The starting design is a 120-residue nanobody (VHH) that sits against a largely helical patch of its target, an antitoxin Xre/MbcA/ParS-like toxin-binding domain-containing protein from Mycobacteriales.

Target sequence: MRDKGGRVAADDPLSAHRMKLLGEAFTQTQLAKLVGVSPSQTSRWTSGEERPSPSAAPALIDLEHVYARARLVWGSETARIWMESSNAFLAGARPLDVLRTEGPGRVLEALDAEMWGGAA

Starting binder: DVQLVESGGGLVQAGGSLGLSCAASGTISRNNDRGWYRQAPGKQREMVATSMVTGNLLYADSAKGRFTISRDNAKNTVYLQMNSLKPEDTAVYYCNYLEFISRGDFRDYWGQGTQVTVSS

Predicted structure:
């Protein structure tokens, strides 16, 4: 119903799985802040009691995508710290801040630079 | 064929400083992250600091402001300067190189560890 005429699905059937994976590295309060919702909402997503709204689902999906990709190479602690740290590819911005304001594209490019060591 | 040799560990009084170094012998590409991890008795190994091939530096919260990681690519070496040491910094410190060989091909190397003991 909420996606009438839209191309974005209102329903994310994997949201509880994404919360479990992200919970390796982030608290419920941190996730709520990153996605722009309340901690009670992220708790209900984790339990499966509720799924993210259409406005919140893309942020959760993007966050999990970047984190999961970082986890291919690094442990959960290193992945989180990379996402929270000033990054030269991003002109000194933190990947988490860029993800929130610009979406995942530039963050994934920064991550690819790390994984290929800046090699052409 | 790559061997990592840590040095610089030892006993130091609280508030003191130690410099750790780790040299890689053998042939390793320049495309590598270098880092320091530590493990105290009864605890899981944790990341302390990582020097990424891109030039980005990561620090665990426990190390930030007190420890400085650096690298010397010509000598295939990574350093950890530890200042303002506390008894809770007591652990075996391991160096780690993560070598990026090609897309999807990564190699993980670990040293044997060096003991750091901080007395009160």
């Amino acid at each position: 119903m909420r996606d009438k005429g839209g191309r974005v699905a209102a329903d994310d059937p994997l949201s509880a799985h994404r919360m479990k994976l992200l919970g390796e590295a982030f608290t419920q309060t941190q996730l709520a802040k990153l996605v722009g919702v309340s901690p009670s909402q992220t708790s209900r997503w984790t339990s499966g009691e509720e799924r993210p709204s259409p406005s919140a689902a893309p942020a959760l999906i993007d966050l999990e995508h970047v984190y999961a990709r970082a986890r291919l190479v690094w442990g959960s602690e290193t992945a989180r710290i990379w996402m929270e740290s000033s990054n030269a590819f991003l002109a000194g911005a933190r990947p988490l801040d860029v993800l929130r304001t610009e979406g995942p594209g530039r963050v994934l490019e920064a991550l690819d630079a790390e994984m290929w060591g800046g090699a052409a | 064929d790559v061997q990592l040799v840590e040095s610089g560990g030892g006993l130091v009084q609280a508030g003191g400083s130690l410099g750790l170094s780790c040299a890689a012998s053998g042939t390793i590409s320049r495309n590598n992250d270098r880092g320091w991890y530590r493990q105290a008795p009864g605890k899981q190994r944790e990341m302390v600091a990582t020097s990424m091939v891109t030039g980005n530096l990561l620090y665990a919260d426990s190390a930030k402001g007190r420890f400085t990681i650096s690298r010397d690519n010509a000598k295939n070496t990574v350093y950890l300067q530890m200042n303002s040491l506390k008894p809770e910094d007591t652990a075996v410190y391991y160096c780690n190189y993560l070598e990026f060989i090609s897309r999807g091909d990564f190699r993980d190397y670990w040293g044997q560890g060096t003991q750091v003991t901080v007395s009160s």

Numbering runs sequentially along each chain and follows no antibody scheme. The binder's CDR2 gathers around target E114 and reaches target I81 and W82, while CDR3 lies over target V73, M115 and W116. CDR1 and the framework add hydrogen bonds to target W74 and E77, respectively. Every structure and binding effect here is a computed estimate, and none has been measured.

Each mutant is built from and compared with the parent sequence, meaning the best design so far.

## Mutant 1: R103→I

In CDR3, R103 rests against target W116, close to the similarly charged target R69. What does R103→I do to target engagement?

Prediction: Probably much weaker engagement. The parent sequence stays.

The mutant cannot be placed reliably on the target. Arginine's long side chain may contribute more beside the tryptophan than the charge repulsion costs.

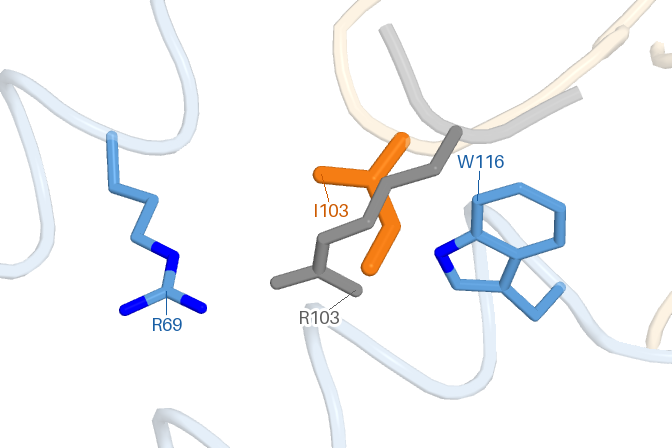
R103→I, with the old side chain in gray, the new one in orange, and target R69 and W116 in blue. Only one of the repeated predictions is pictured each time, with dashes for its possible hydrogen bonds; a bond that most other predictions lack is treated as absent in the text.

## Mutant 2: D33→N/T54→N/L58→S

D33 in CDR1 hydrogen-bonds to target W74. In CDR2, T54 bonds to target E114, and L58 touches target I81 and W82. What's the verdict on D33→N/T54→N/L58→S?

Prediction: Unfavourable, with weaker binding expected. None of the replacements is kept.

No dependable pose emerges. Losing leucine's hydrophobic surface is a plausible cost, but the three effects cannot be separated.

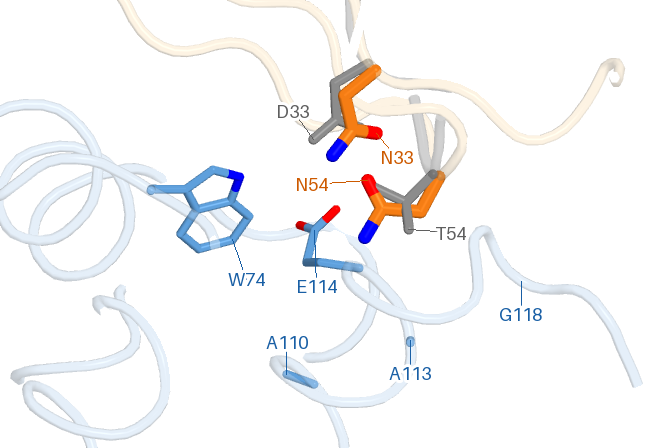
T54→N and D33→N, overlaid on the parent's pose near target W74 and E114.

## Mutant 3: F100→Y

F100 in CDR3 lies against target V73 and M115. Is F100→Y tolerated without loss of affinity?

Prediction: Yes, and modelled affinity even improves. This becomes the parent sequence.

Y100 keeps the contact with target M115 and hydrogen-bonds to target W74, which loses its bond to binder D33. Binder M47 gains packing, while M52 and V53 lose some. The likely advantage is a hydroxyl that adds a polar anchor without sacrificing the ring.

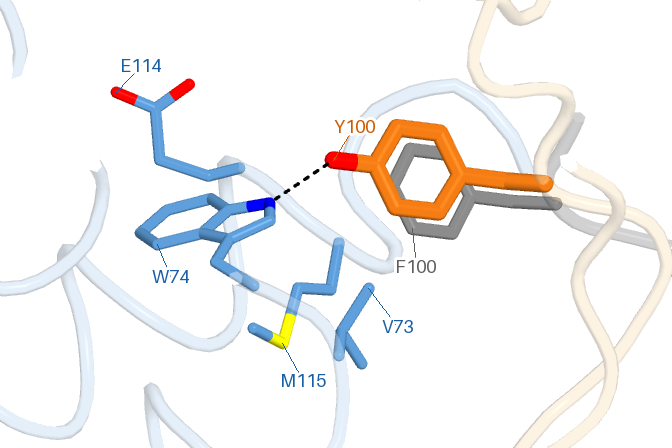
F100→Y beside target V73, W74 and M115.

## Mutant 4: L58→M

In the current parent sequence, L58 leans on target W82. Does L58→M hurt or help binding?

Prediction: It hurts computed binding badly, so leucine stays.

M58 touches both I81 and W82 of the target, while binder M47 loses its packing against target E77. These contacts do not explain so large a drop.

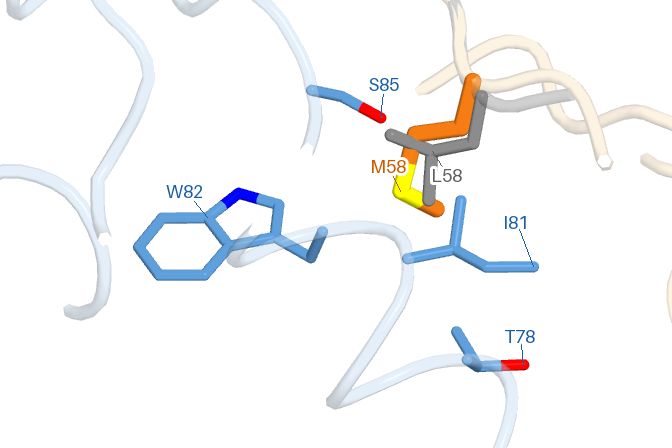
L58→M near target T78, I81, W82 and S85.

## Mutant 5: N56→R

N56 in CDR2 touches target N87 and hydrogen-bonds to target E114 and the backbone of target A88. After N56→R, does binding go down?

Prediction: Yes, it is expected to fall sharply. Asparagine is retained.

The mutant has no convincing placement. Arginine could in principle pair with the glutamate, but it is probably too long for a site where a compact amide serves two partners.

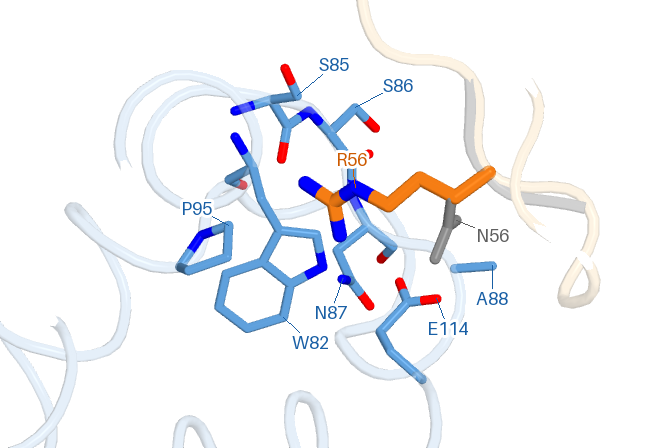
N56→R, overlaid on the parent's pose near target N87, A88 and E114.

## Mutant 6: Y100→Q

Binder Y100 bridges target W74 and M115. What consequence would you expect from Y100→Q?

Prediction: Probably far weaker engagement. The parent sequence stands.

Q100 only grazes target M115, W116 and G117, and framework Y37 loses a hydrogen bond to target T78. A polar tip without the ring's shape and reach appears insufficient.

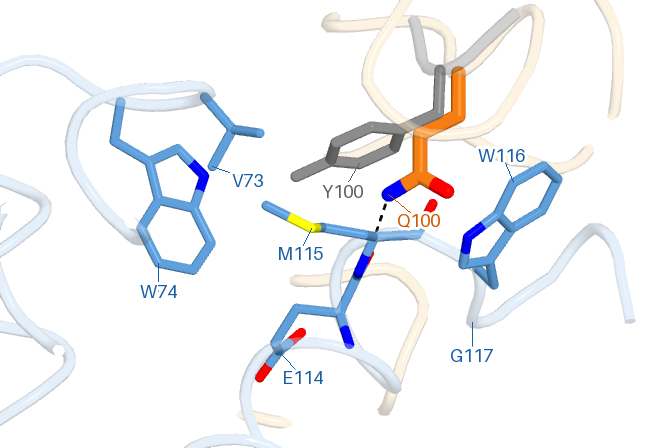
Y100→Q among target W74, M115, W116 and G117.

## Mutant 7: F106→M

F106 in CDR3 sits against target V73. What's the verdict on F106→M?

Prediction: Very unfavourable, with much weaker modelled binding. Phenylalanine stays.

M106 still touches target V73, so the contacts offer no clear explanation. A flexible chain may support the loop less well than a rigid side chain does.

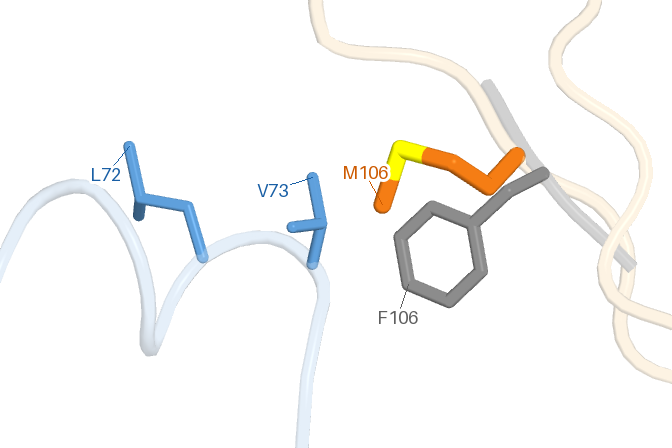
F106→M beside target L72 and V73.

## Mutant 8: V53→R/Y100→R/S102→L

Binder V53 and S102 only brush target E114 and W116, respectively, while Y100 engages target W74 and M115. Is V53→R/Y100→R/S102→L tolerated without loss of affinity?

Prediction: No, computed affinity drops, and the set is discarded.

R53 bonds to the target backbone at A113 and G117, and R100 does so at E114 and M115. L102 finds no lasting partner. Binder D61 forms a salt bridge with target R80 but also nears the like-charged target E84. The gains may not offset the lost bonds to target W74 and T78, though no single replacement can be blamed.

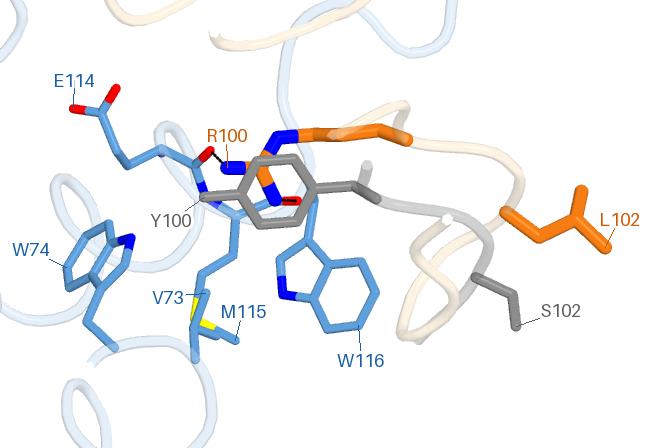
Y100→R and S102→L near target W74, E114, M115 and W116.

## Mutant 9: Y100→L

Binder Y100 offers a hydrogen bond to target W74 and a packing surface to target M115. Does Y100→L help or hurt?

Prediction: It hurts expected binding severely. Tyrosine remains.

No trustworthy pose is found. Leucine has neither ring nor hydroxyl, which suggests that hydrophobicity alone is not enough here.

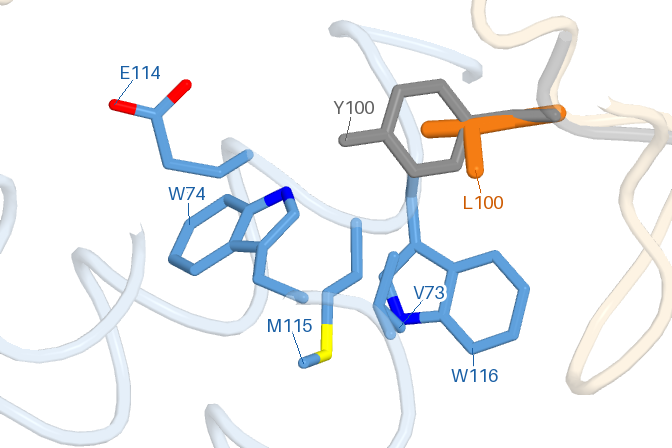
Y100→L with target V73, W74 and M115.

## Mutant 10: N31→K/L57→Y/Y100→M

Binder N31 and L57 lightly touch target G118 and S85, respectively, and Y100 holds target W74 and M115. After N31→K/L57→Y/Y100→M, does binding go down?

Prediction: Yes, modelled binding falls. The parent sequence is unchanged.

K31 bonds to the backbone of target W116, Y57 makes no steady contact, and M100 meets target G117. Hydrogen bonds to target W74, E77 and T78 disappear, which may account for the combined cost.

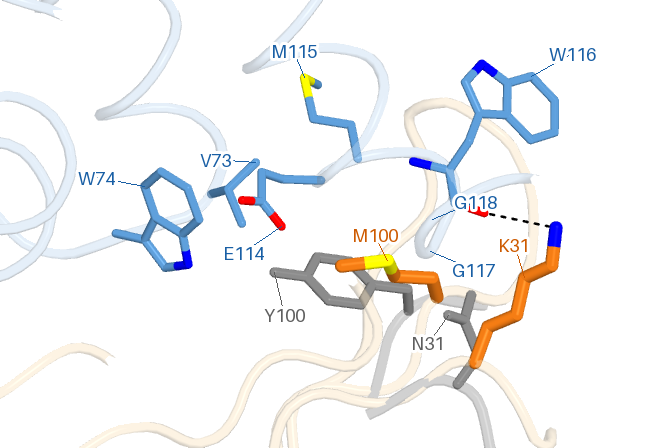
Y100→M and N31→K near target W74, W116, G117 and G118.

## Mutant 11: R103→K

Binder R103 lies along target W116. How does R103→K affect target engagement?

Prediction: Engagement is probably much weaker. Arginine stays.

The binder's placement becomes uncertain even though the charge is preserved. Since isoleucine also fares poorly, arginine's flat guanidinium group may be what suits the tryptophan ring.

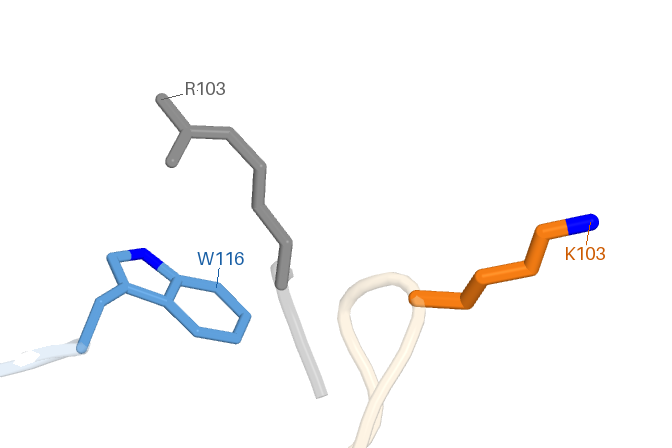
R103→K, overlaid on the parent's pose beside target W116.

## Mutant 12: G104→Y

G104 in CDR3 makes only glancing contact with target W116. What's the verdict on G104→Y?

Prediction: Favourable, as computed binding improves. The replacement joins Y100 in the parent sequence.

Y104 settles against target R69, L72 and M115. Its ring probably covers helical surface that glycine, with no side chain, leaves exposed.

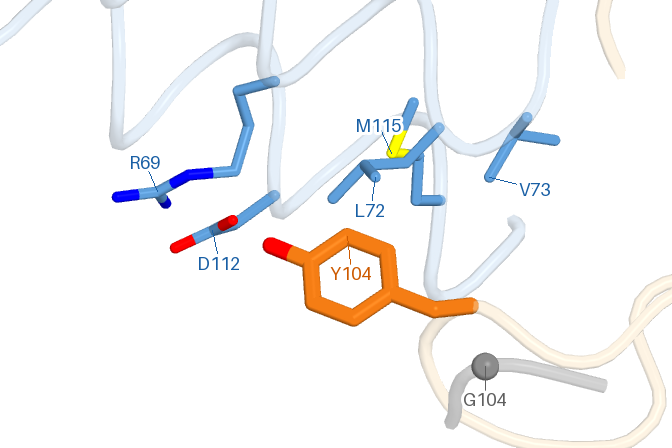
G104→Y among target R69, L72, V73 and M115.

## Mutant 13: T54→H

Binder T54 both touches and hydrogen-bonds to target E114. Is T54→H tolerated without loss of affinity?

Prediction: No, a large loss of affinity is expected. Threonine is kept.

The binder shifts, leaving H54 without a stable contact. The bulkier imidazole probably cannot reproduce the close fit of threonine's hydroxyl to the glutamate.

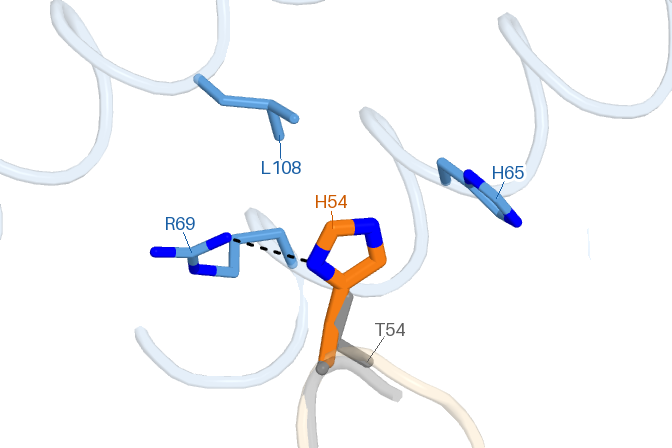
T54→H near target H65, R69 and L108, with the parent laid onto the mutant's pose.

## Mutant 14: M52→R

M52 in CDR2 nestles against target W74 and E114. Does M52→R hurt or help binding?

Prediction: It greatly hurts modelled binding. Methionine stays.

The binder adopts a different pose, with R52 forming a salt bridge to target E64 near the positively charged target R18. The original site may have no room for a large charged group.

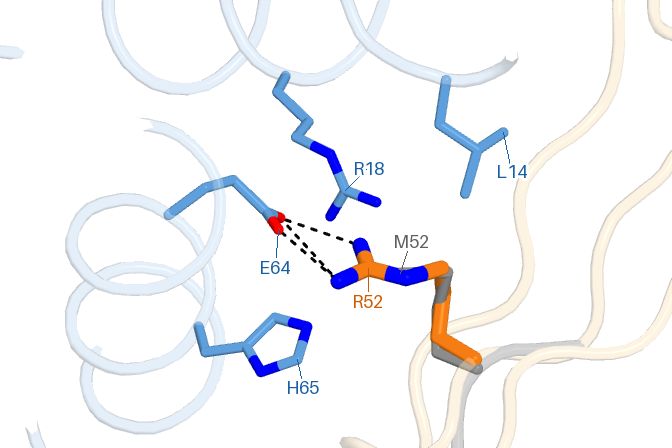
M52→R near target R18 and E64, with the parent laid onto the mutant's pose.

## Mutant 15: N31→L/D33→N/V53→Q

Binder N31 and V53 now both rest on target G117, while D33 just brushes target W74. After N31→L/D33→N/V53→Q, does binding go down?

Prediction: No, it is expected to rise instead. All three replacements enter the parent sequence.

Q53 lies against target E114 and hydrogen-bonds to the target backbone at A113 and E114. Binder Y104 gains a bond to target R69, while L31 and N33 make only faint contacts. Glutamine's backbone bonds are a plausible explanation, but no mutant isolates them.

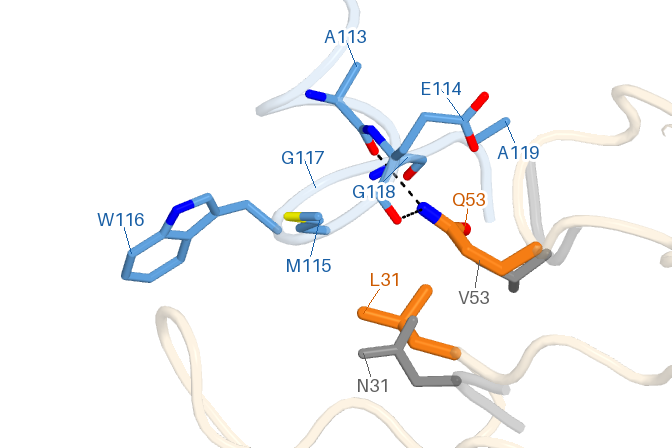
V53→Q and N31→L near target A113, E114, W116 and G117.

## Mutant 16: L31→N/Y100→F/Y104→G

Binder L31 skims target W116, Y100 bonds to target W74, and Y104 spans target R69, L72, V73 and M115. What does L31→N/Y100→F/Y104→G, which restores three starting residues, do to engagement?

Prediction: Probably weaker engagement. The reversions are not kept.

F100 touches target V73, M115 and W116, but N31 and G104 hardly reach the target. Both tyrosine hydrogen bonds vanish, a likely cost given the earlier single replacements at those positions.

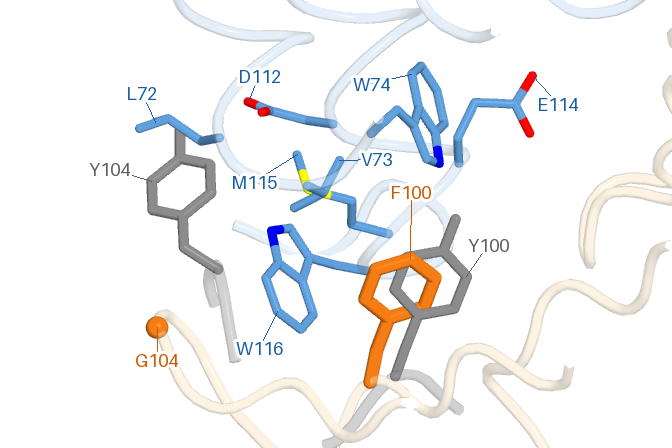
Y100→F and Y104→G with target L72, V73, W74, M115 and W116.

## Mutant 17: Y59→G

Y59 in CDR2 has only marginal contact with target I81. What's the verdict on Y59→G?

Prediction: Unfavourable, with weaker computed binding. Tyrosine stays.

G59 is just as peripheral, but nearby contacts rearrange: binder Q53 loses its bond to target A113, and N56 stops packing against target N87, which bonds to binder T54 instead. Glycine may loosen the structure that positions CDR2.

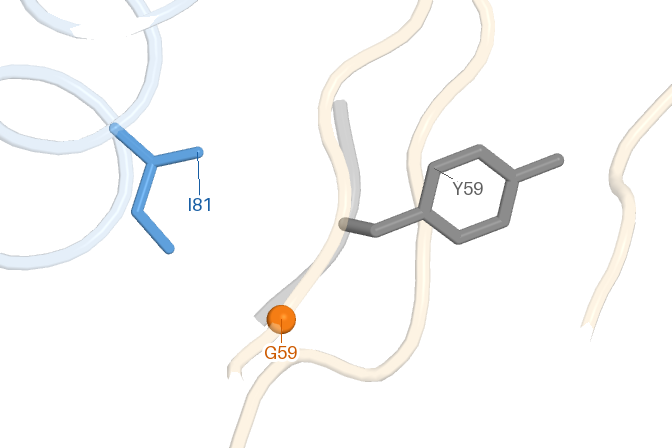
Y59→G beside target I81.

## Mutant 18: Y100→K

Binder Y100 still bonds to target W74 and lies against target M115. Is Y100→K tolerated without loss of affinity?

Prediction: No, modelled affinity declines. The parent sequence holds.

K100 contacts target W116 instead, and binder Q53, L58 and L98 each lose packing. A flexible, charged chain seems a poor substitute for the ring and its hydroxyl.

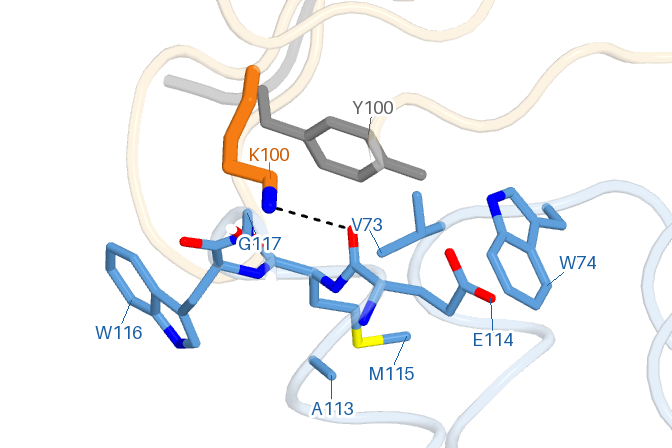
Y100→K near target W74, M115 and W116.

## Mutant 19: F106→V

Binder F106 continues to rest on target V73. Does F106→V hurt or help binding?

Prediction: Neither, as expected binding is about the same. The parent sequence keeps F106.

V106 maintains that contact, although binder L98 loses its own with target V73 and Y104 loses its bond to target R69. Compact, branched valine may suit the site better than methionine, but the two are tested in different parent sequences.

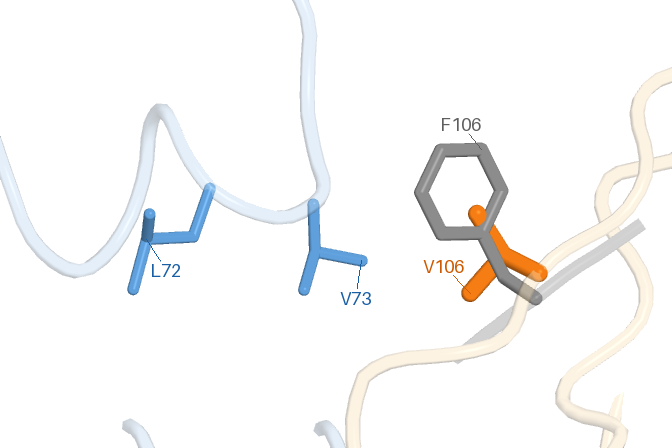
F106→V beside target L72 and V73.

## The resulting design

The best design overall is mutant 15, which differs from the start by N31→L/D33→N/V53→Q/F100→Y/G104→Y. It is predicted to bind far better than the starting design, and its interface is modelled with confidence.

Final binder: DVQLVESGGGLVQAGGSLGLSCAASGTISRLNNRGWYRQAPGKQREMVATSMQTGNLLYADSAKGRFTISRDNAKNTVYLQMNSLKPEDTAVYYCNYLEYISRYDFRDYWGQGTQVTVSS

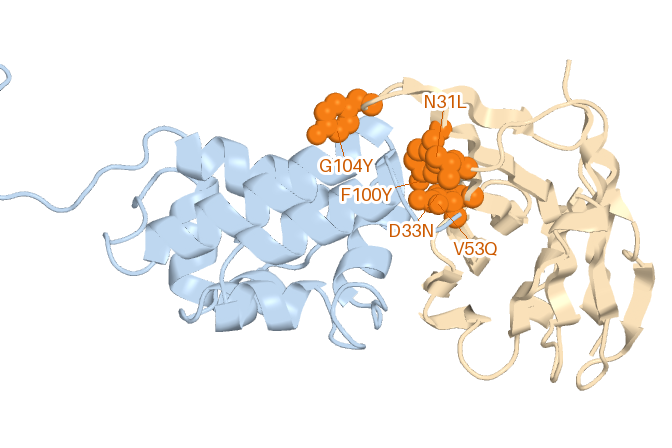
The whole final complex, with the target in pale blue, the binder in pale orange and the side chains that differ from the start as orange spheres.

## What this target wants

In CDR3, the predictions favour aromatic side chains that can also hydrogen-bond. Tyrosine at 100 links target W74 and M115, and tyrosine at 104 covers target R69, L72, V73 and M115. Position 103 prefers arginine beside target W116, despite the nearby positive charge. Position 106 accepts phenylalanine or valine against target V73.

In CDR2, the predictions favour a close fit around target E114: methionine at 52 for packing, and small polar residues, threonine at 54 and asparagine at 56, for hydrogen bonds. Glutamine at 53 reaches the target backbone, although its benefit is seen only together with L31 and N33. Leucine at 58 suits target I81 and W82.

The predictions argue against bulky or charged replacements at 52, 54 and 56, non-aromatic residues at 100, methionine at 58 or 106, and glycine at 59. Even conservative changes can be costly in the models, and a new hydrogen bond or salt bridge seems worth little if established contacts are given up to make it.